# Editing a minibinder against a PDZ domain-containing protein from Myxococcota

Target sequence, possibly a single domain of the protein: MCLVNLEVGVECHVGLGITKVQCGPDANIAAFNCSEGGGLPGDVVPHCQEDGGGDEAGSGTTMGSGATWDPLTFVELESTGTRVIDRAAFELILDDLSLLEADATVLRTKDDGTWFIAFAGELCEALGLERFDELAAVNGKDLSGLGAMPELYDLLQGQGTFELTIVRGGERVLQSYRLE

Starting binder, 68 residues: NNRDYAYFQMFLVFRKLAKGDIIDSEEVIGDNVRITFIDKKGNTETITMSKEVAEVAIELYRKIRKRQ

Here is the predicted structure of the unmutated complex.
Amino acid sequence: MCLVNLEVGVECHVGLGITKVQCGPDANIAAFNCSEGGGLPGDVVPHCQEDGGGDEAGSGTTMGSGATWDPLTFVELESTGTRVIDRAAFELILDDLSLLEADATVLRTKDDGTWFIAFAGELCEALGLERFDELAAVNGKDLSGLGAMPELYDLLQGQGTFELTIVRGGERVLQSYRLE
Amino acid sequence: NNRDYAYFQMFLVFRKLAKGDIIDSEEVIGDNVRITFIDKKGNTETITMSKEVAEVAIELYRKIRKRQ
């Protein structure tokens, strides 16, 4: 039996802007290792060697180096249960989605196309979202399926209030948001 | 699990588009489409996907570019 060979890797997306290389003896095992760590496997990376070139800075230090990515500074929970999102911050993120690279949140899909939170990063914490929450709808629009992301992008640009329907522990929960 | 693979590829594409990558070329290969992305540093990466995933990816790309 040959010992483990780390010649192959996959990109491992551990947050919306954080990518690392996950090595393994083949692409399937590398992808499995990535998934077990809470990441989302990406493209195969040939010639993966453990720590061979591993002195590179982590991908999560690009945006916000010396500054803090802290969504709690632009999201505030009202006593009514509505979360208010600073409009200027929201618009900046829509103008440059790469700002989300500092956040550790990972989204994945179930077999039926339902999106869920595989890892809840800083933005999820601020928005009151938890690991394994399923994202069912926003303002009544179903979020399942491949076409949901372009539709969500349009919705986020055109409205100032959002009602997110999630499924948590098998129960529907409504989360309310307003831009100010 | 063809559905799972399509969603996984779509997530990878969303991430590239969010980072500001540009779609450089699209090449139809049988029932699939090979899309080449160029990042801000000029590096290229190619992802081969179904025509269905490619159509959604291109639609999202155009919407993001329109805002910018």

The binder met the target with two helices. Its first helix lay against target strand residues L107, T109 and W115 and reached L97, S98 and E101. Its second ran along a target helix bearing L146, P150, Y153 and D154, and ended near E91 and D95. All structures and binding changes described here were computed, and none was measured in the lab.

## The two binding helices

The first design combined F11L and K63E, and its predicted binding was much weaker than that of the starting binder. F11, in the first helix, had packed against target L107 and W115, while K63, in the second, had formed a salt bridge with target D154. The model could not place this design reliably. A smaller side chain at 11 and an acid facing D154 were both plausible causes, but their effects could not be separated.

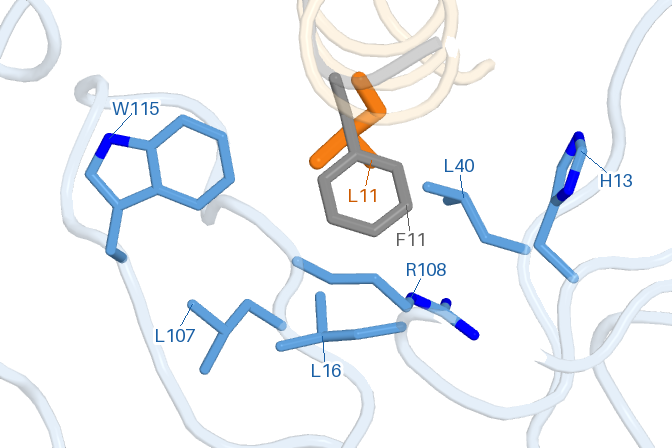
F11L overlaid on the earlier pose, with the old side chain in gray, the new one in orange, and target residues including L107 and W115 in blue. Each close-up shows one of several predicted models, with close polar atoms joined by dashes; a bond that most other predictions lack is treated as absent in the text.

With Y7T, in the first helix, predicted binding became much stronger. The tyrosine had rested on target T109, G113, G145 and L146. The threonine hydrogen-bonded to T109 and packed against W115, and the pose shifted. Binder D4 lost its unfavorable closeness to target D111 and formed a salt bridge with R108, while binder M10 and F14 reached target M149 and L97, respectively. The smaller residue probably let the helix seat better. This became the best design so far.

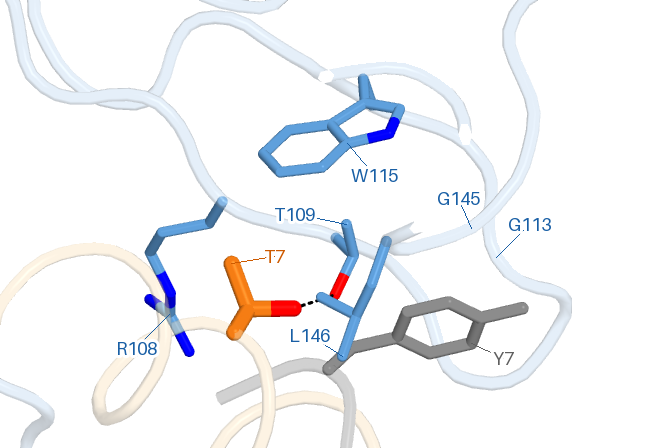
Y7T with target T109, W115, G145 and L146.

Applied to that design, E52N and K63E in the second helix greatly weakened predicted binding. E52 had only grazed target L146, whereas K63 had packed on P150 and Y153 and paired with D154. No dependable pose emerged. Both designs containing K63E had now fared this way, which suggested charge repulsion from D154, although K63E was never tested alone.

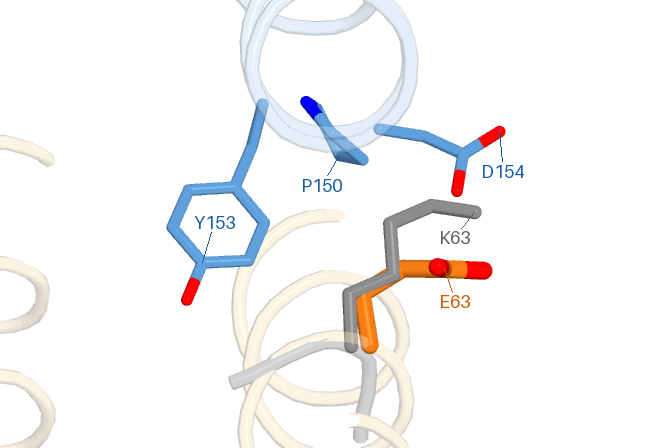
K63E with target P150, Y153 and D154.

F11H gave weaker predicted binding than the best design so far. The histidine touched target L40 in place of L107 and W115, the pose moved, and binder T7 also lost W115. A smaller, more polar ring appeared to suit this hydrophobic patch less well than phenylalanine.

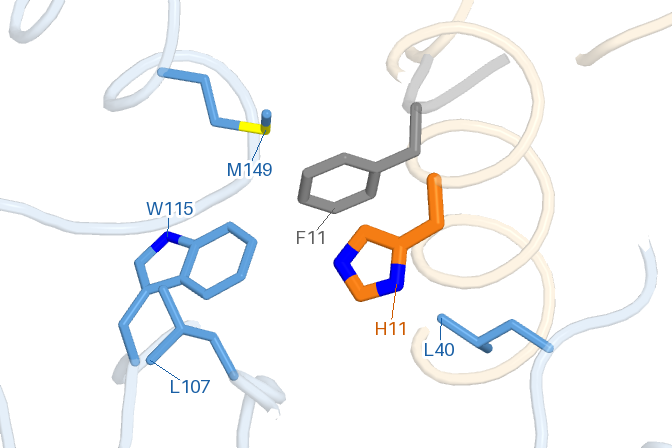
F11H with target L40, L107 and W115.

## The target's strand face and the binder's supporting positions

The next design paired D4Y, in the first helix, with I47W, in the binder's third strand. Predicted binding was far weaker. Y4 still hydrogen-bonded to target R108 but could not retain the salt bridge, and position 47 made no lasting target contact before or after. The shifted pose gained contacts with target L146 and V106 but lost those from binder M10 to M149, F14 to L97 and V56 to G147. Either edit could have contributed.

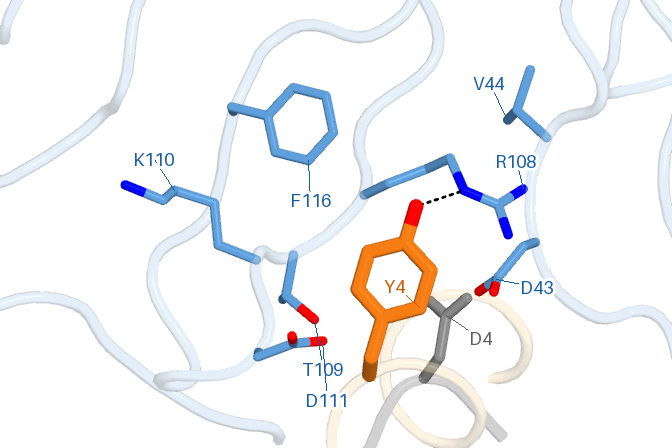
D4Y with target R108, T109, K110 and D111.

V53I, in the second helix, made predicted binding much weaker. Both side chains packed against target L146, but binder T7, M10 and F14 lost their respective contacts with W115, M149 and L97. All three had been gained with Y7T, so the extra methyl group may have disturbed the seating of the first helix.

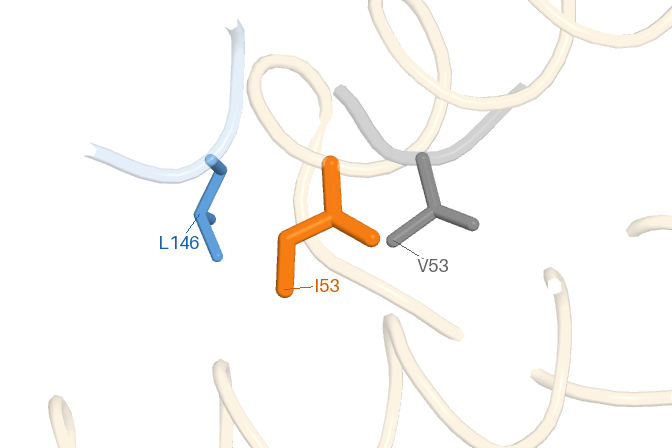
V53I beside target L146.

Predicted binding under F11N was weaker. Where phenylalanine had packed on target L107 and W115, asparagine only brushed L107. As the pose shifted, binder T7 lost W115, binder F14 lost L97, and binder D4 returned to the like-charged D111. Together with F11H, this pointed to a need for a large nonpolar side chain at position 11.

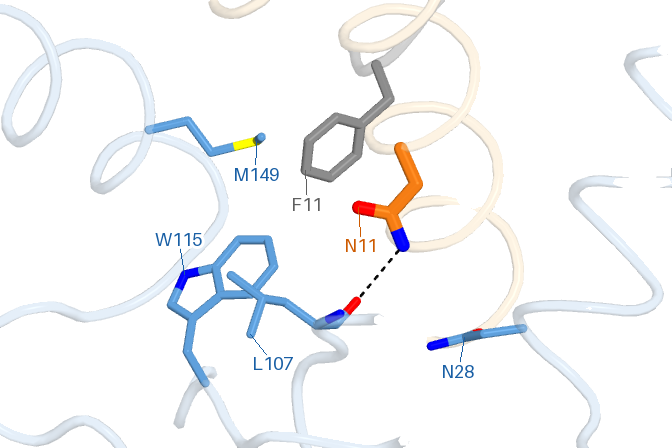
F11N with target L107, W115 and M149.

E45D, in the third strand, left predicted binding essentially unchanged. Neither acid made steady contact with the target, and shortening the side chain preserved its charge. The edit was not carried forward.

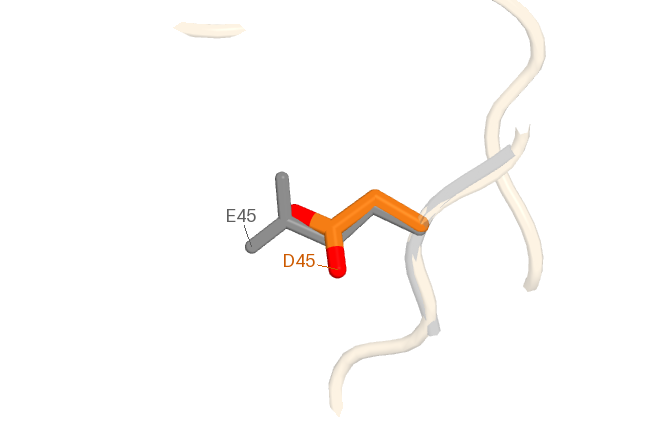
E45D, with the earlier binder overlaid on the new pose and no target residue near enough to show.

In the same strand, I47Y led to weaker predicted binding. Neither isoleucine nor tyrosine engaged the target consistently, so the contacts did not explain the result. An aromatic ring here might have disturbed the binder's own packing, a possibility that also fitted the design containing I47W.

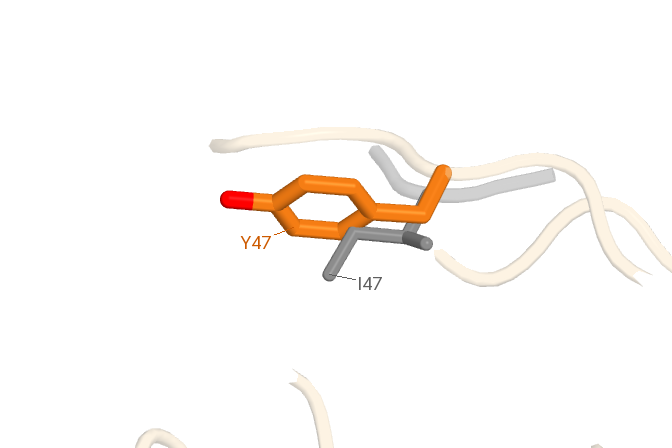
I47Y, with the earlier binder overlaid on the new pose and no target residue within drawing range.

## The ends of the binding helices

For K63R, predicted binding was about the same as for the best design so far. Arginine kept the lysine's packing on target P150, Y153 and D154 and its salt bridge with D154. An added hydrogen bond to the P150 backbone brought no evident benefit. Either long, positive side chain seemed to serve, and lysine was retained.

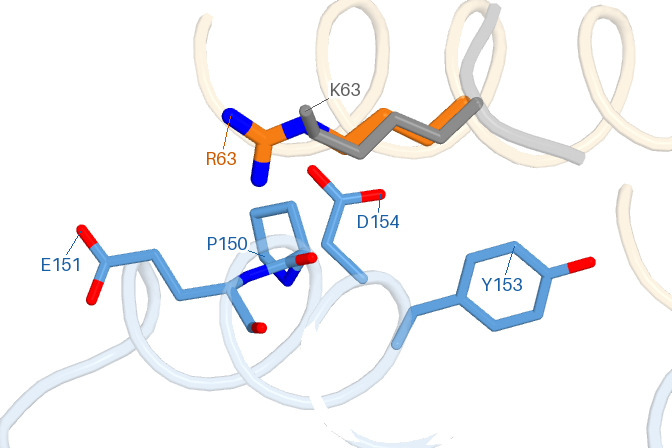
K63R with target P150, Y153 and D154.

D4W on its own caused a large drop in predicted binding. The tryptophan hydrogen-bonded to target T109 and packed on T109 and D111, but the salt bridge with R108 was gone. In the altered pose, binder T7 lost its own hydrogen bond to T109, binder R3 left D111, and binder M10 left M149. As in the design containing D4Y, the contacts of a bulky neutral ring apparently did not make up for the small acid.

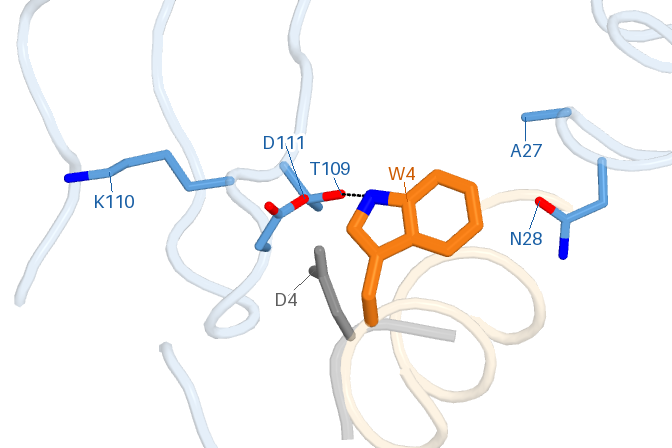
D4W with target T109, K110 and D111, the earlier binder overlaid on the new pose.

After A18Y, near the end of the first helix, predicted binding was far weaker. The alanine had packed on target L97 while its backbone hydrogen-bonded to that of S98. With tyrosine, the binder's placement became uncertain. Such a close backbone approach probably left no room for a large ring.

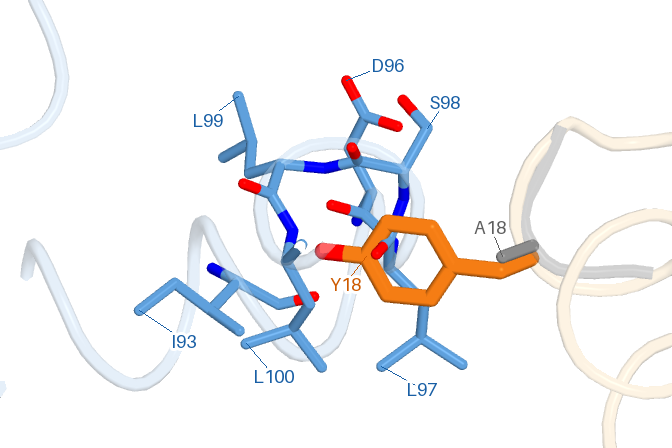
A18Y overlaid on the earlier pose, with target D96, L97, S98 and L100.

The neighboring edit K19R strengthened predicted binding. Lysine had made only marginal contact with target S98 and E101. Arginine packed against E101 and formed a salt bridge with it, accompanied by a shift in pose. Its longer reach and broad charged group likely made the acid easier to engage. This design, carrying Y7T and K19R, became the best so far.

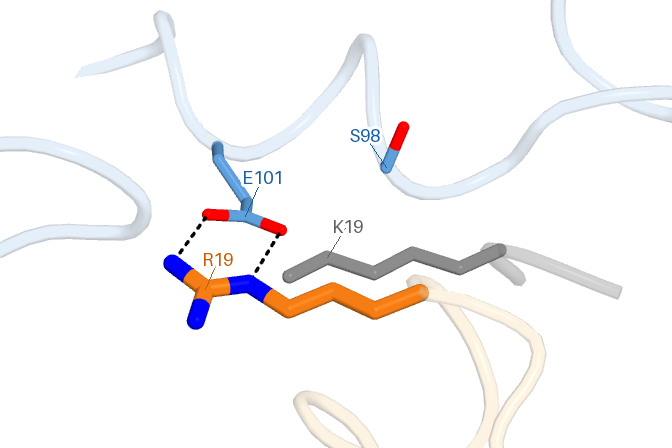
K19R with target S98 and E101.

## The middle of the binding helices

F8Y and M10F were then added together in the first helix, and predicted binding was stronger. F8 had packed on target L40; Y8 kept that contact, extended to G42 and D43, and hydrogen-bonded to E11, as its added hydroxyl allowed. F10 covered target L146 and M149, as methionine had. Elsewhere, binder N1 and Y5 gained hydrogen bonds to target D111 and D43, and binder D4 reached L40, while binder F14 lost M149. The new contacts clustered toward position 8, but neither edit was isolated. Both were carried forward in the new best design so far.

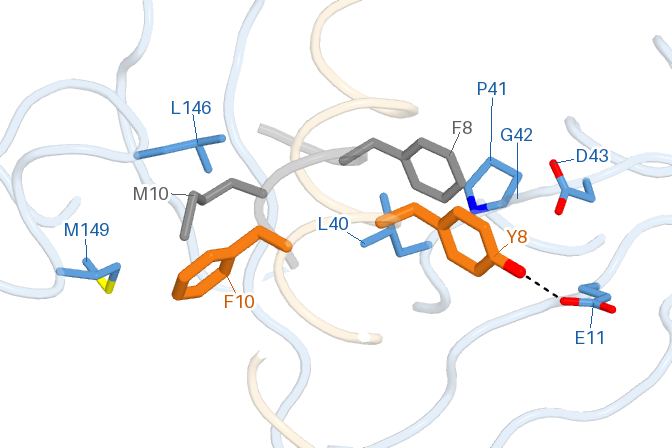
F8Y and M10F with target E11, L40, G42, D43, L146 and M149.

E59P, within the second helix, left predicted binding much weaker. Glutamate had packed on target P150, whereas proline held no steady contact. Binder V56 and L60 picked up target G147 and M149, but Y5 lost its hydrogen bond to D43, and A18 traded its L97 packing and S98 backbone hydrogen bond for packing on S98. Proline cannot donate a helical backbone hydrogen bond, so it may have distorted the helix and affected these distant contacts.

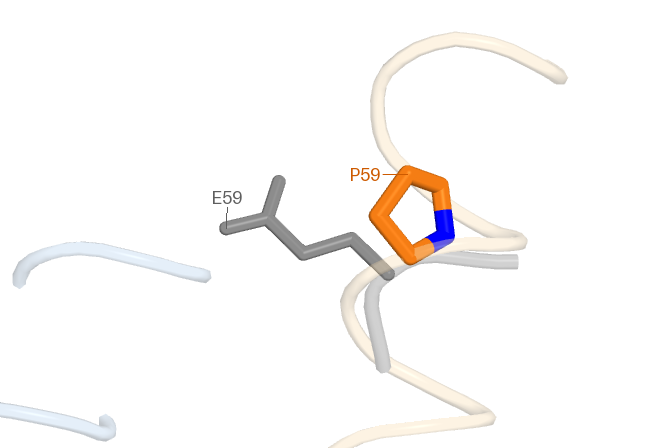
E59P, with the earlier binder overlaid on the new pose and no target residue close enough to appear.

## The complete interface

The best design overall carried Y7T, F8Y, M10F and K19R. Its predicted binding was much stronger than that of the starting binder, and its interface was modelled with confidence.

Final binder sequence: NNRDYATYQFFLVFRKLARGDIIDSEEVIGDNVRITFIDKKGNTETITMSKEVAEVAIELYRKIRKRQ

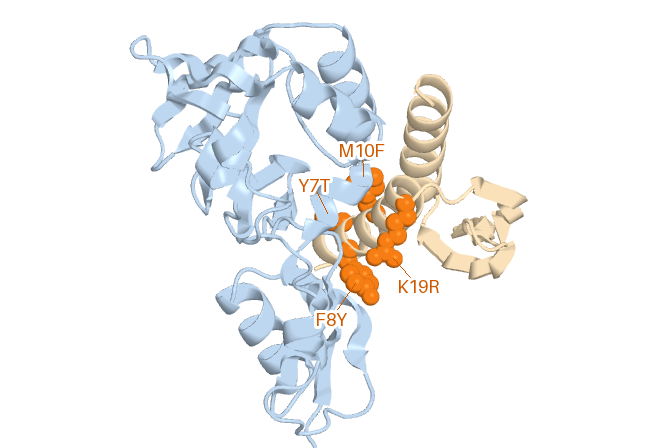
The final complex, with the target in pale blue, the binder in pale orange, and side chains that differ from the start as orange spheres.

The predictions favored a hydrophobic center with matched polar contacts around it. On the binder's first helix, they favored small, hydrogen-bonding T7 against target T109 and W115, large nonpolar F11 against L107 and W115, and compact A18 beside L97 and S98. Y8, facing target E11 and L40, and F10, over L146 and M149, were favored as a pair. On the second helix, valine suited position 53 better than isoleucine, while V56, L60 and I64, which were never varied, covered target L146, P150, Y153 and L97.

At the edges, the favored pattern was an acid at binder position 4 for target R108, arginine at 19 for E101, and lysine or arginine at 63 for D154. Unedited binder R67 also formed salt bridges with target E91 and D95. The predictions argued against large rings at binder positions 4, 7 and 18, smaller polar residues at 11, proline at 59, and aromatics at 47 despite its lack of steady target contact. An acid at 63 also looked unfavorable, although that evidence came only from paired edits.